A binder for this site must cover scattered nonpolar side chains while satisfying the charged and polar groups between them, many of which lie on loops. The target is XylG, a bacterial ATP-binding protein for xylose import. All structures and changes in binding described here are computed predictions, not laboratory measurements.

Target sequence: MTSLQKSDAPAAGSAVVCRNLTRFFGAVRALHQVSLSINRGEIVCLVGDNGAGKSTLVKILSGTLAPDDGRIEIDGRDYRRYDMREAQRLGIQTVHQHLALCDKLSAAENIVLGREPGRFRFGPIEVFDRARAREIAEQSLKAVSATIPNIDLPVEKLSGGQRQAIAIARAVNAADRMVIFDEPTAALGIKQTAATLDAIRKVADTGLAALVIMHNLDDVYEIADRIIALRLGFVVADVPRSGMSRSELAARMSGHD

Starting binder: HELTFKEIVERAVKRLREVEAEVKDEEDRAFFKEMIDFFADFFGGKIAQEVDVREAQRILGDLVLLMGDLDIPIDDAISILIAQIIEKWRNR

Structure prediction before any mutation:
Amino acid sequence: MTSLQKSDAPAAGSAVVCRNLTRFFGAVRALHQVSLSINRGEIVCLVGDNGAGKSTLVKILSGTLAPDDGRIEIDGRDYRRYDMREAQRLGIQTVHQHLALCDKLSAAENIVLGREPGRFRFGPIEVFDRARAREIAEQSLKAVSATIPNIDLPVEKLSGGQRQAIAIARAVNAADRMVIFDEPTAALGIKQTAATLDAIRKVADTGLAALVIMHNLDDVYEIADRIIALRLGFVVADVPRSGMSRSELAARMSGHD
Amino acid sequence: HELTFKEIVERAVKRLREVEAEVKDEEDRAFFKEMIDFFADFFGGKIAQEVDVREAQRILGDLVLLMGDLDIPIDDAISILIAQIIEKWRNR
């Protein structure tokens, strides 16, 4: 197994290419010339100990933090920075551990929030198409194999696993390039973890890139197509899942290799 | 007495400012403050009925997603106010 297969492929498969991303916070080097690529339809797991630079990289890719140097290439265009609204226009969505759901809204309302379908536009007024919104929400939930018994109930009345499925469906509805999953299994039991990993696989199967931040190596080795490890702001591994054992990866993350 | 759209927006801005004050990371707080300022100017500076409904909806979605990106909880007060804004907007 080699990384040469990916470097030899036509460039048409990339979702995002990061080139020499560098970021400091005062004297602390959060990222040091980080270069990586993430392909459409690929699950890339990003691993590293706390302070390795994972959250900094996620914030740069989501547009909530600018790098000090380097660039991000998307569709052949170079960006030294982009903000959150541009990241969303570029088709990049994030599923956070806290989900960012409005508990008083229904599943359908949460999934289409900010992208509500209209039926008729009359100057500044657009009539909300409730039936179309329900259809969009059902399609998004189906794409991740989620079952919600009543899509019109406020999400506060749903289980934690159901709420998580709704957050993933919202990201799938809004994304056309990449979904970032920020520690999606960290607070979950075994059954909910398995359902979440399956939903991530389904997201990648739709042709989206999936960047998944995880600490649990068992989950990583279950779902990843590729593994990227950070340590002290450096990329210390970028391998197919089969290209490195769990113990070898752990040594790279800690610097004992 | 049912709250007016203006009153709902004012309550939402007030609550968002309270949450902003609790954001620890200075750069995150600045991003959140800019979004709150934009929200307040958009819904409070001009009559919302005169602006693009699609843009109004995007601003609400952007706010929710930014709170997620910054790991800021969406509490019941904020969720209720968002739902009330949406309901008032839909019933125009």
């Amino acid at each position: 197994m080699t990384s040469l297969q990916k470097s030899d492929a036509p460039a048409a498969g990339s979702a995002v290419v990061c080139r020499n991303l560098t970021r400091f916070f005062g004297a602390v080097r959060a990222l040091h010339q980080v270069s990586l690529s993430i392909n459409r339809g690929e699950i890339v797991c990003l691993v590293g100990d706390n302070g390795a630079g994972k959250s900094t990289l996620v914030k740069i890719l989501s547009g909530t933090l600018a790098p000090d140097d380097g660039r991000i290439e998307i569709d052949g265009r170079d960006y030294r920075r982009y903000d959150m609204r541009e990241a969303q226009r570029l088709g990049i969505q994030t599923v956070h551990q806290h989900l960012a759901l409005c508990d008083k809204l229904s599943a359908a309302e949460n999934i289409v929030l900010g992208r509500e379908p209209g039926r008729f536009r009359f100057g500044p007024i657009e009539v909300f198409d409730r039936a179309r919104a329900r259809e969009i929400a059902e399609q998004s939930l189906k794409a991740v194999s989620a079952t919600i018994p009543n899509i019109d109930l406020p999400v506060e009345k749903l289980s934690g696993g159901q709420r998580q499925a709704i957050a993933i469906a919202r990201a799938v509805n809004a994304a056309d390039r990449m979904v970032i999953f920020d520690e999606p299994t960290a607070a979950l039991g075994i059954k909910q973890t398995a359902a979440t990993l399956d939903a991530i696989r389904k997201v990648a199967d739709t042709g989206l890139a999936a960047l998944v931040i995880m600490h649990n190596l068992d989950d990583v080795y279950e779902i990843a197509d590729r593994i990227i490890a950070l340590r002290l702001g450096f990329v210390v591994a970028d391998v197919p899942r089969s290209g490195m054992s769990r113990s070898e990866l752990a040594a790279r993350m800690s610097g004992h290799d | 007495h049912e709250l007016t759209f203006k009153e709902i927006v004012e309550r939402a801005v007030k609550r968002l400012r309270e949450v902003e004050a609790e954001v620890k990371d200075e750069e995150d707080r600045a991003f959140f403050k800019e979004m709150i300022d934009f929200f307040a100017d958009f819904f409070g500076g001009k009559i919302a009925q005169e602006v693009d409904v699609r843009e109004a909806q995007r601003i609400l979605g952007d706010l929710v997603l930014l709170m997620g990106d910054l790991d800021i909880p969406i509490d019941d007060a904020i969720s209720i106010l968002i739902a009330q804004i949406i309901e008032k907007w839909r019933n125009r």

The binder meets the target with helices 2, 3 and 4. Each trial makes one or two swaps in the best design so far and is compared with that design.

## Trial 1: Val53→Leu and Asp69→Asn

These helix 3 swaps come out far ahead in the prediction, and both are kept. Leu53 rests against target Glu126, which the shorter valine only grazes. Asn69 preserves the aspartate's hydrogen bonds to target His96 and adds one to target Thr64, plausibly because an amide can donate as well as accept. Either swap could account for the gain.

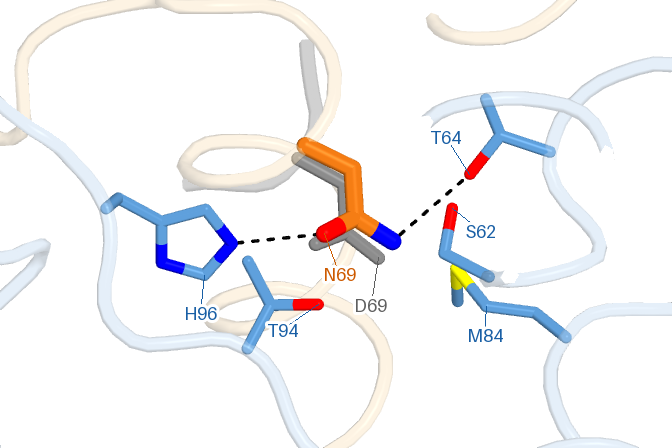
Asp69→Asn, with the old side chain gray, the new one orange, and target residues, including Thr64 and His96, blue. Here and below, any dashes link polar atoms that lie close in one sampled model; the description keeps to bonds found in a majority of the models.

## Trial 2: Leu70→Asn

The prediction is essentially unchanged, and leucine stays. At the end of helix 3, Leu70 lies against target Thr64, whereas asparagine finds no lasting partner. That nonpolar contact appears dispensable.

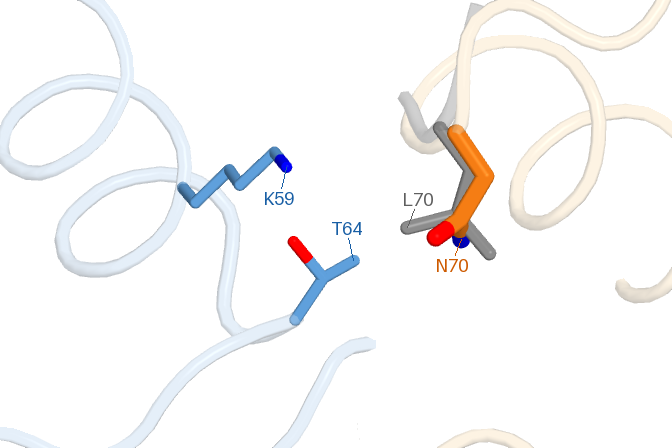
Leu70→Asn near target Lys59 and Thr64.

## Trial 3: Arg58→Glu and Gly68→Ser

The calculation strongly disfavors this helix 3 pair. Glu58 replaces a like-charge encounter with a salt bridge to target Arg85, and Ser68 makes a backbone hydrogen bond to target His96, which glycine only brushes. However, binder Glu55 loses its own bridge to that arginine, and binder Gln57 and Asn69 each lose a hydrogen bond. These losses may outweigh the attractive new contacts.

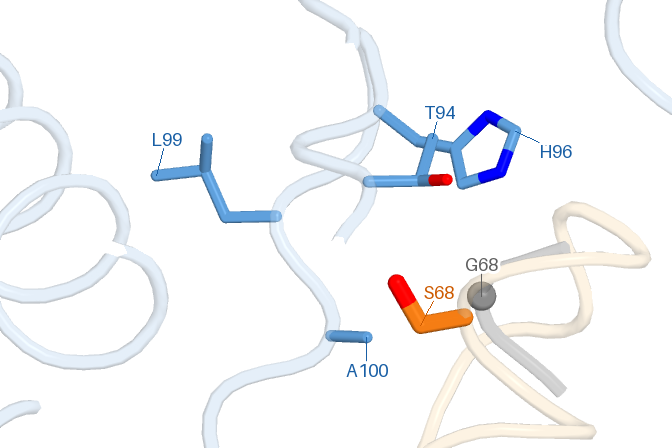
Gly68→Ser beside target His96 and Ala100.

## Trial 4: Leu70→Glu and Ser79→Tyr

This variant falls far behind in the prediction, with no reliable placement on the target. The original Ser79, on helix 4, nestles against target Cys102 and hydrogen-bonds to the backbone of target Asp103 and Lys104. Tyrosine may be too large there, although the new charge at binder position 70 could also contribute.

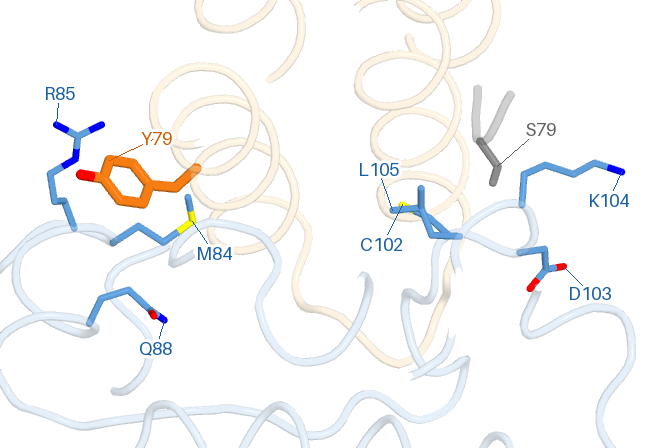
Ser79→Tyr overlaid on the earlier design's pose, with target Cys102, Asp103 and Lys104.

## Trial 5: Gly68→His and Arg90→Lys

The pair is computed to be highly unfavorable, and the complex is too uncertain to show new contacts. Histidine adds a ring where glycine sits close to target His96 and Ala100. On helix 4, lysine keeps the charge but lacks the branched head with which Arg90 bridges target Glu109 and Glu116. Either could be costly.

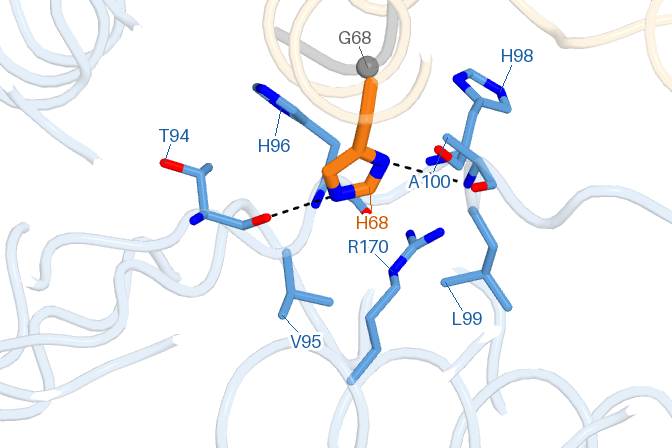
Gly68→His with target His96, Ala100 and Arg170.

## Trial 6: Arg54→Tyr and Leu65→Val

These helix 3 swaps come out level in the prediction and are not kept. Tyr54 trades a salt bridge with target Glu126 for packing against it and a hydrogen bond to target Arg119. Valine, like leucine, reaches target Met84 and Gln88. The substitute contacts may simply be about as good.

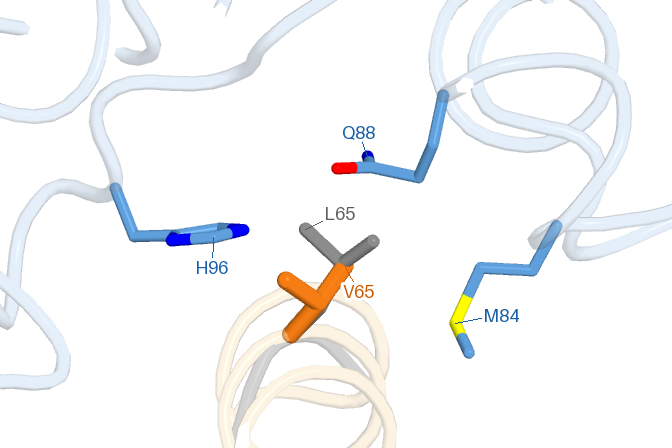
Leu65→Val beside target Met84 and Gln88.

## Trial 7: Leu70→Lys and Asp76→Leu

The calculation heavily disfavors this combination and yields no trustworthy arrangement of the two proteins. Asp76, on helix 4, touches target Lys104 but lies near the acidic target residues Asp103 and Glu156, so removing its charge might seem helpful. Lys70 meanwhile puts a charge where leucine meets target Thr64. The old contacts do not settle the cause.

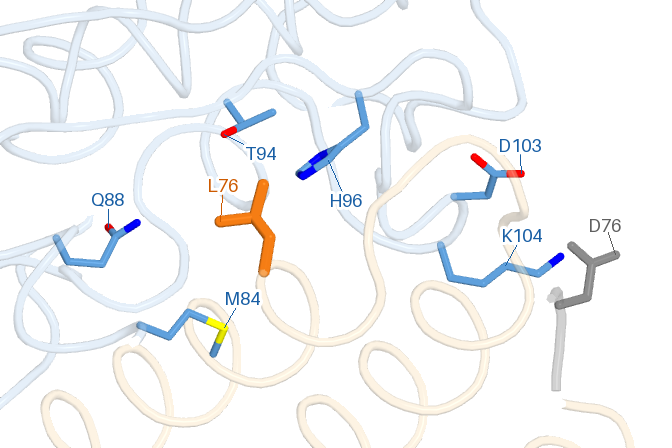
Asp76→Leu overlaid on the earlier design's pose, with target Asp103 and Lys104.

## Trial 8: Ile80→Thr

This helix 4 swap is computed to be favorable and is carried forward. Isoleucine presses against target Lys104, while threonine hardly reaches it. A smaller, polar side chain may suit that charged neighborhood, but no new contact explains the gain.

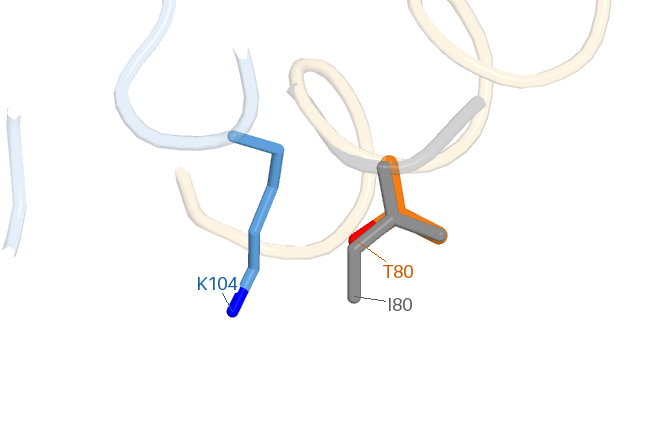
Ile80→Thr beside target Lys104.

## Trial 9: Gly68→Lys

Lysine comes out far behind in the prediction. It hydrogen-bonds to target Gln93 and leans on target Ala100, but brings positive charge near target Arg170, and binder Asn69 loses a hydrogen bond to target His96. Every variant replacing Gly68 so far fares badly, and this one isolates the position, suggesting that a side chain here disturbs the neighboring fit.

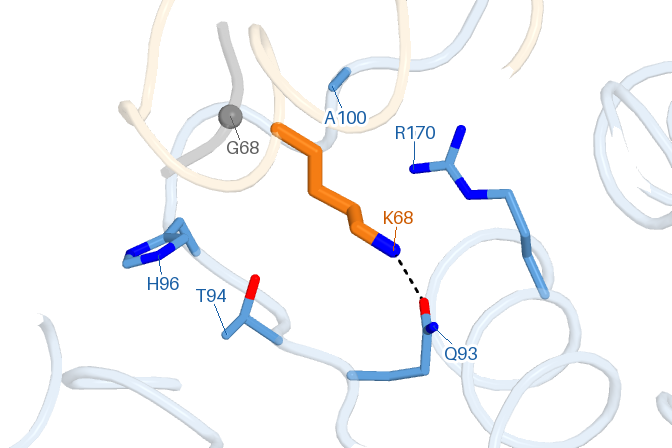
Gly68→Lys among target Gln93, His96, Ala100 and Arg170.

## Trial 10: Gln57→Thr and Leu66→Tyr

The calculation disfavors these helix 3 swaps. Thr57 adds a hydrogen bond to the existing contact with target Glu116, and Tyr66 reaches target Thr64 as well as Met84. Yet binder Phe31 loses that threonine, and binder Ser79 loses its hydrogen bond to target Lys104. The local gains seem to come at the other helices' expense.

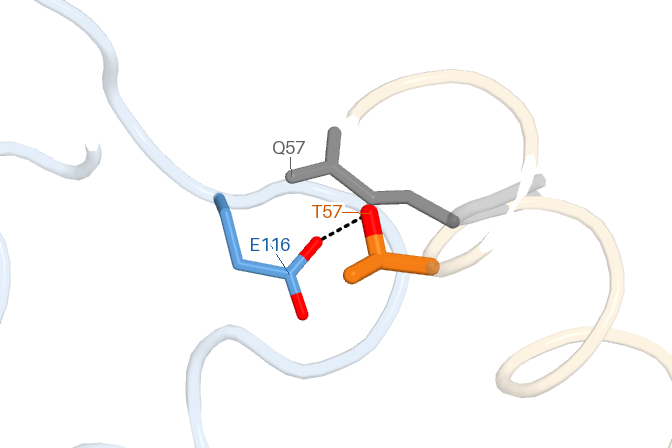
Gln57→Thr beside target Glu116.

## Trial 11: Arg54→Tyr and Ser79→Tyr

The two tyrosines are computed to be very unfavorable, leaving no dependable model of the complex. They replace the arginine that bridges target Glu126 and the serine that bonds to the target's loop backbone. Since Tyr54 is tolerated in trial 6, suspicion falls mainly on Tyr79.

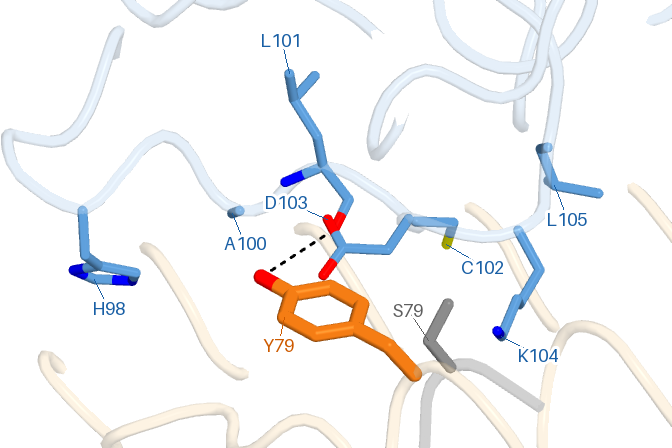
Ser79→Tyr with target Cys102, Asp103 and Lys104.

## Trial 12: Asp76→Pro

The swap is neutral in the calculation, so aspartate stays. Proline removes the negative charge near target Asp103 and Glu156 and makes no persistent contact. Its place near the start of helix 4 probably explains why its ring is tolerated.

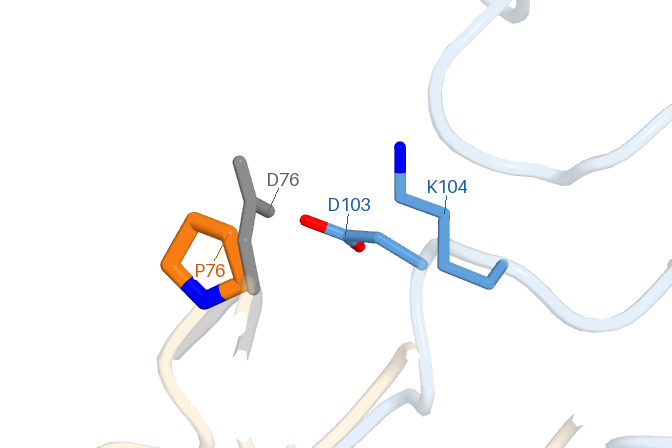
Asp76→Pro near target Asp103 and Lys104.

## Trial 13: Glu55→Lys and Asp62→Ile

This design comes out behind in the prediction. Both original helix 3 residues form salt bridges with target Arg85, and neither replacement holds a contact. The binder shifts, with its Arg58 now pairing with target Glu116. The acids may therefore help position the helix, though their separate roles are unresolved.

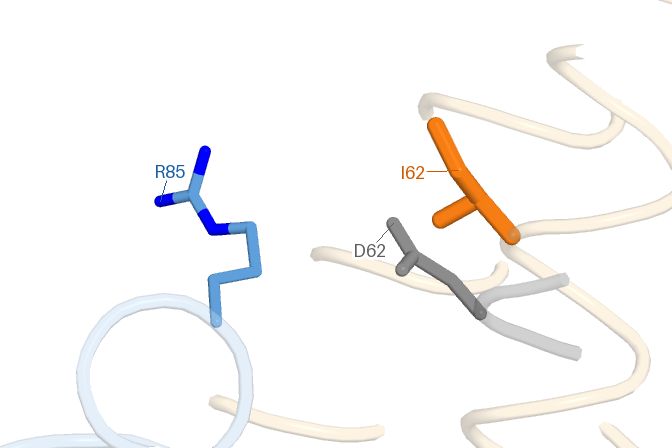
Asp62→Ile near target Arg85.

## Trial 14: Asn69→Lys

This swap is strongly disfavored by the calculation. Lysine retains the backbone hydrogen bond to target His96 and reaches target Ser62 and Met84, but gives up asparagine's side-chain hydrogen bonds to target Thr64 and His96. Touching more residues apparently cannot replace those short polar links.

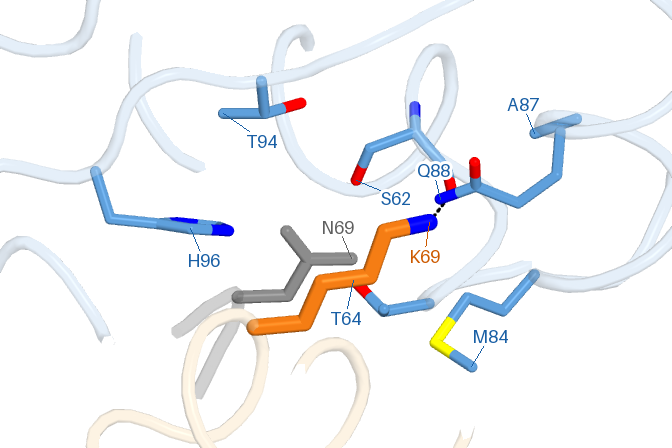
Asn69→Lys among target Ser62, Thr64, Met84 and His96.

## Trial 15: Phe31→Leu and Phe38→Glu

The calculation favors these helix 2 swaps, and both are kept. Leu31 maintains the contact with target Thr64. Phe38 has no regular target partner, whereas Glu38 forms a salt bridge with target Arg85. That bridge is a plausible source of the gain, but neither swap is tested alone.

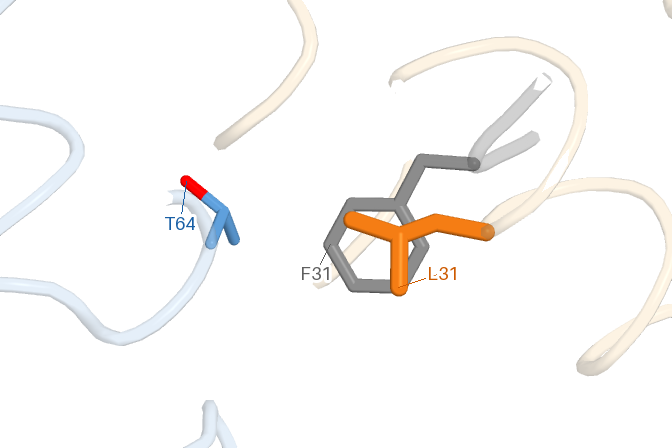
Phe31→Leu beside target Thr64.

## Trial 16: Leu65→Asn and Ser79→Tyr

The prediction puts this pair far behind. Asn65 gains hydrogen bonds to target His96 but loses target Gln88, while binder Asn69 loses its backbone bond to that histidine. Tyr79 lies against target Ala100 and Cys102 without serine's hydrogen bonds to the loop. All the Tyr79 variants fare badly, although each carries a second swap.

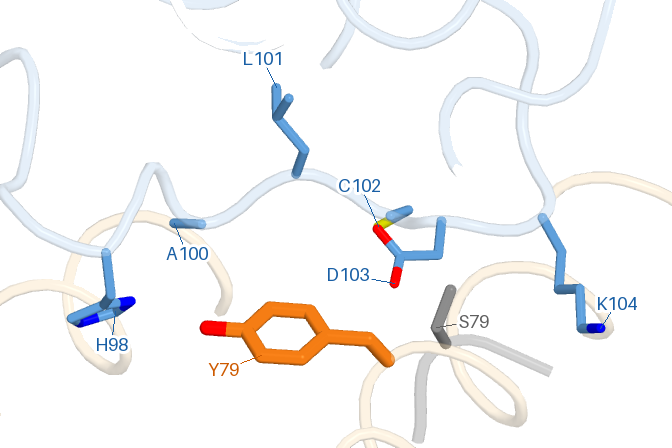
Ser79→Tyr with target Ala100, Cys102 and Lys104.

## What the predictions favor

The best design overall carries Phe31→Leu, Phe38→Glu, Val53→Leu, Asp69→Asn and Ile80→Thr, and comes out far ahead of the start, with a confidently predicted interface.

Final binder: HELTFKEIVERAVKRLREVEAEVKDEEDRALFKEMIDEFADFFGGKIAQEVDLREAQRILGDLVLLMGNLDIPIDDAISTLIAQIIEKWRNR

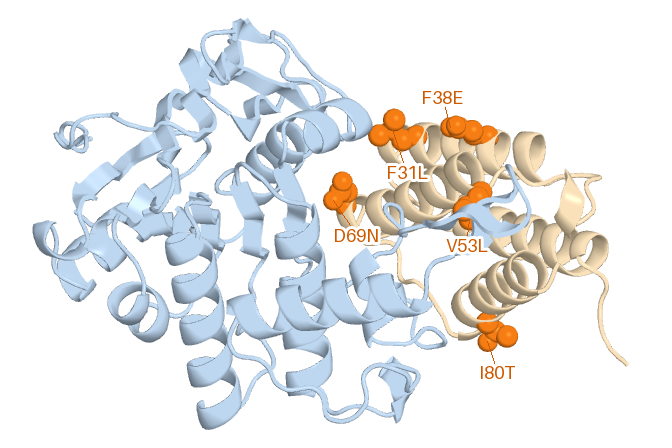
The final complex, with the target pale blue, the binder pale orange, and side chains that differ from the start as orange spheres.

Along helix 3, the predictions favor glycine at binder position 68 and a short hydrogen-bonding side chain, asparagine, at 69, facing target His96 and Thr64. They also favor designs with acids around target Arg85, supplied here by binder Glu38 and Asp62. On helix 4, the small Ser79 appears well suited to bonding with the backbone of target Asp103 and Lys104.

Nonpolar side chains support these links in the model: binder Leu65 and Leu66 cover target Met84, Leu53 meets target Glu126 and Val127, and Ile82 and Ile86 meet target Cys102 and Leu105. Binder Glu27, Asp28 and Arg90 add salt bridges. Binder positions 54, 70 and 76 tolerate some change, and threonine is preferred to isoleucine at 80.

The predictions argue against a side chain at binder position 68, lysine at 69, stripping away the acids facing target Arg85, and probably bulk at binder position 79. A new contact is worth weighing against the existing ones it displaces.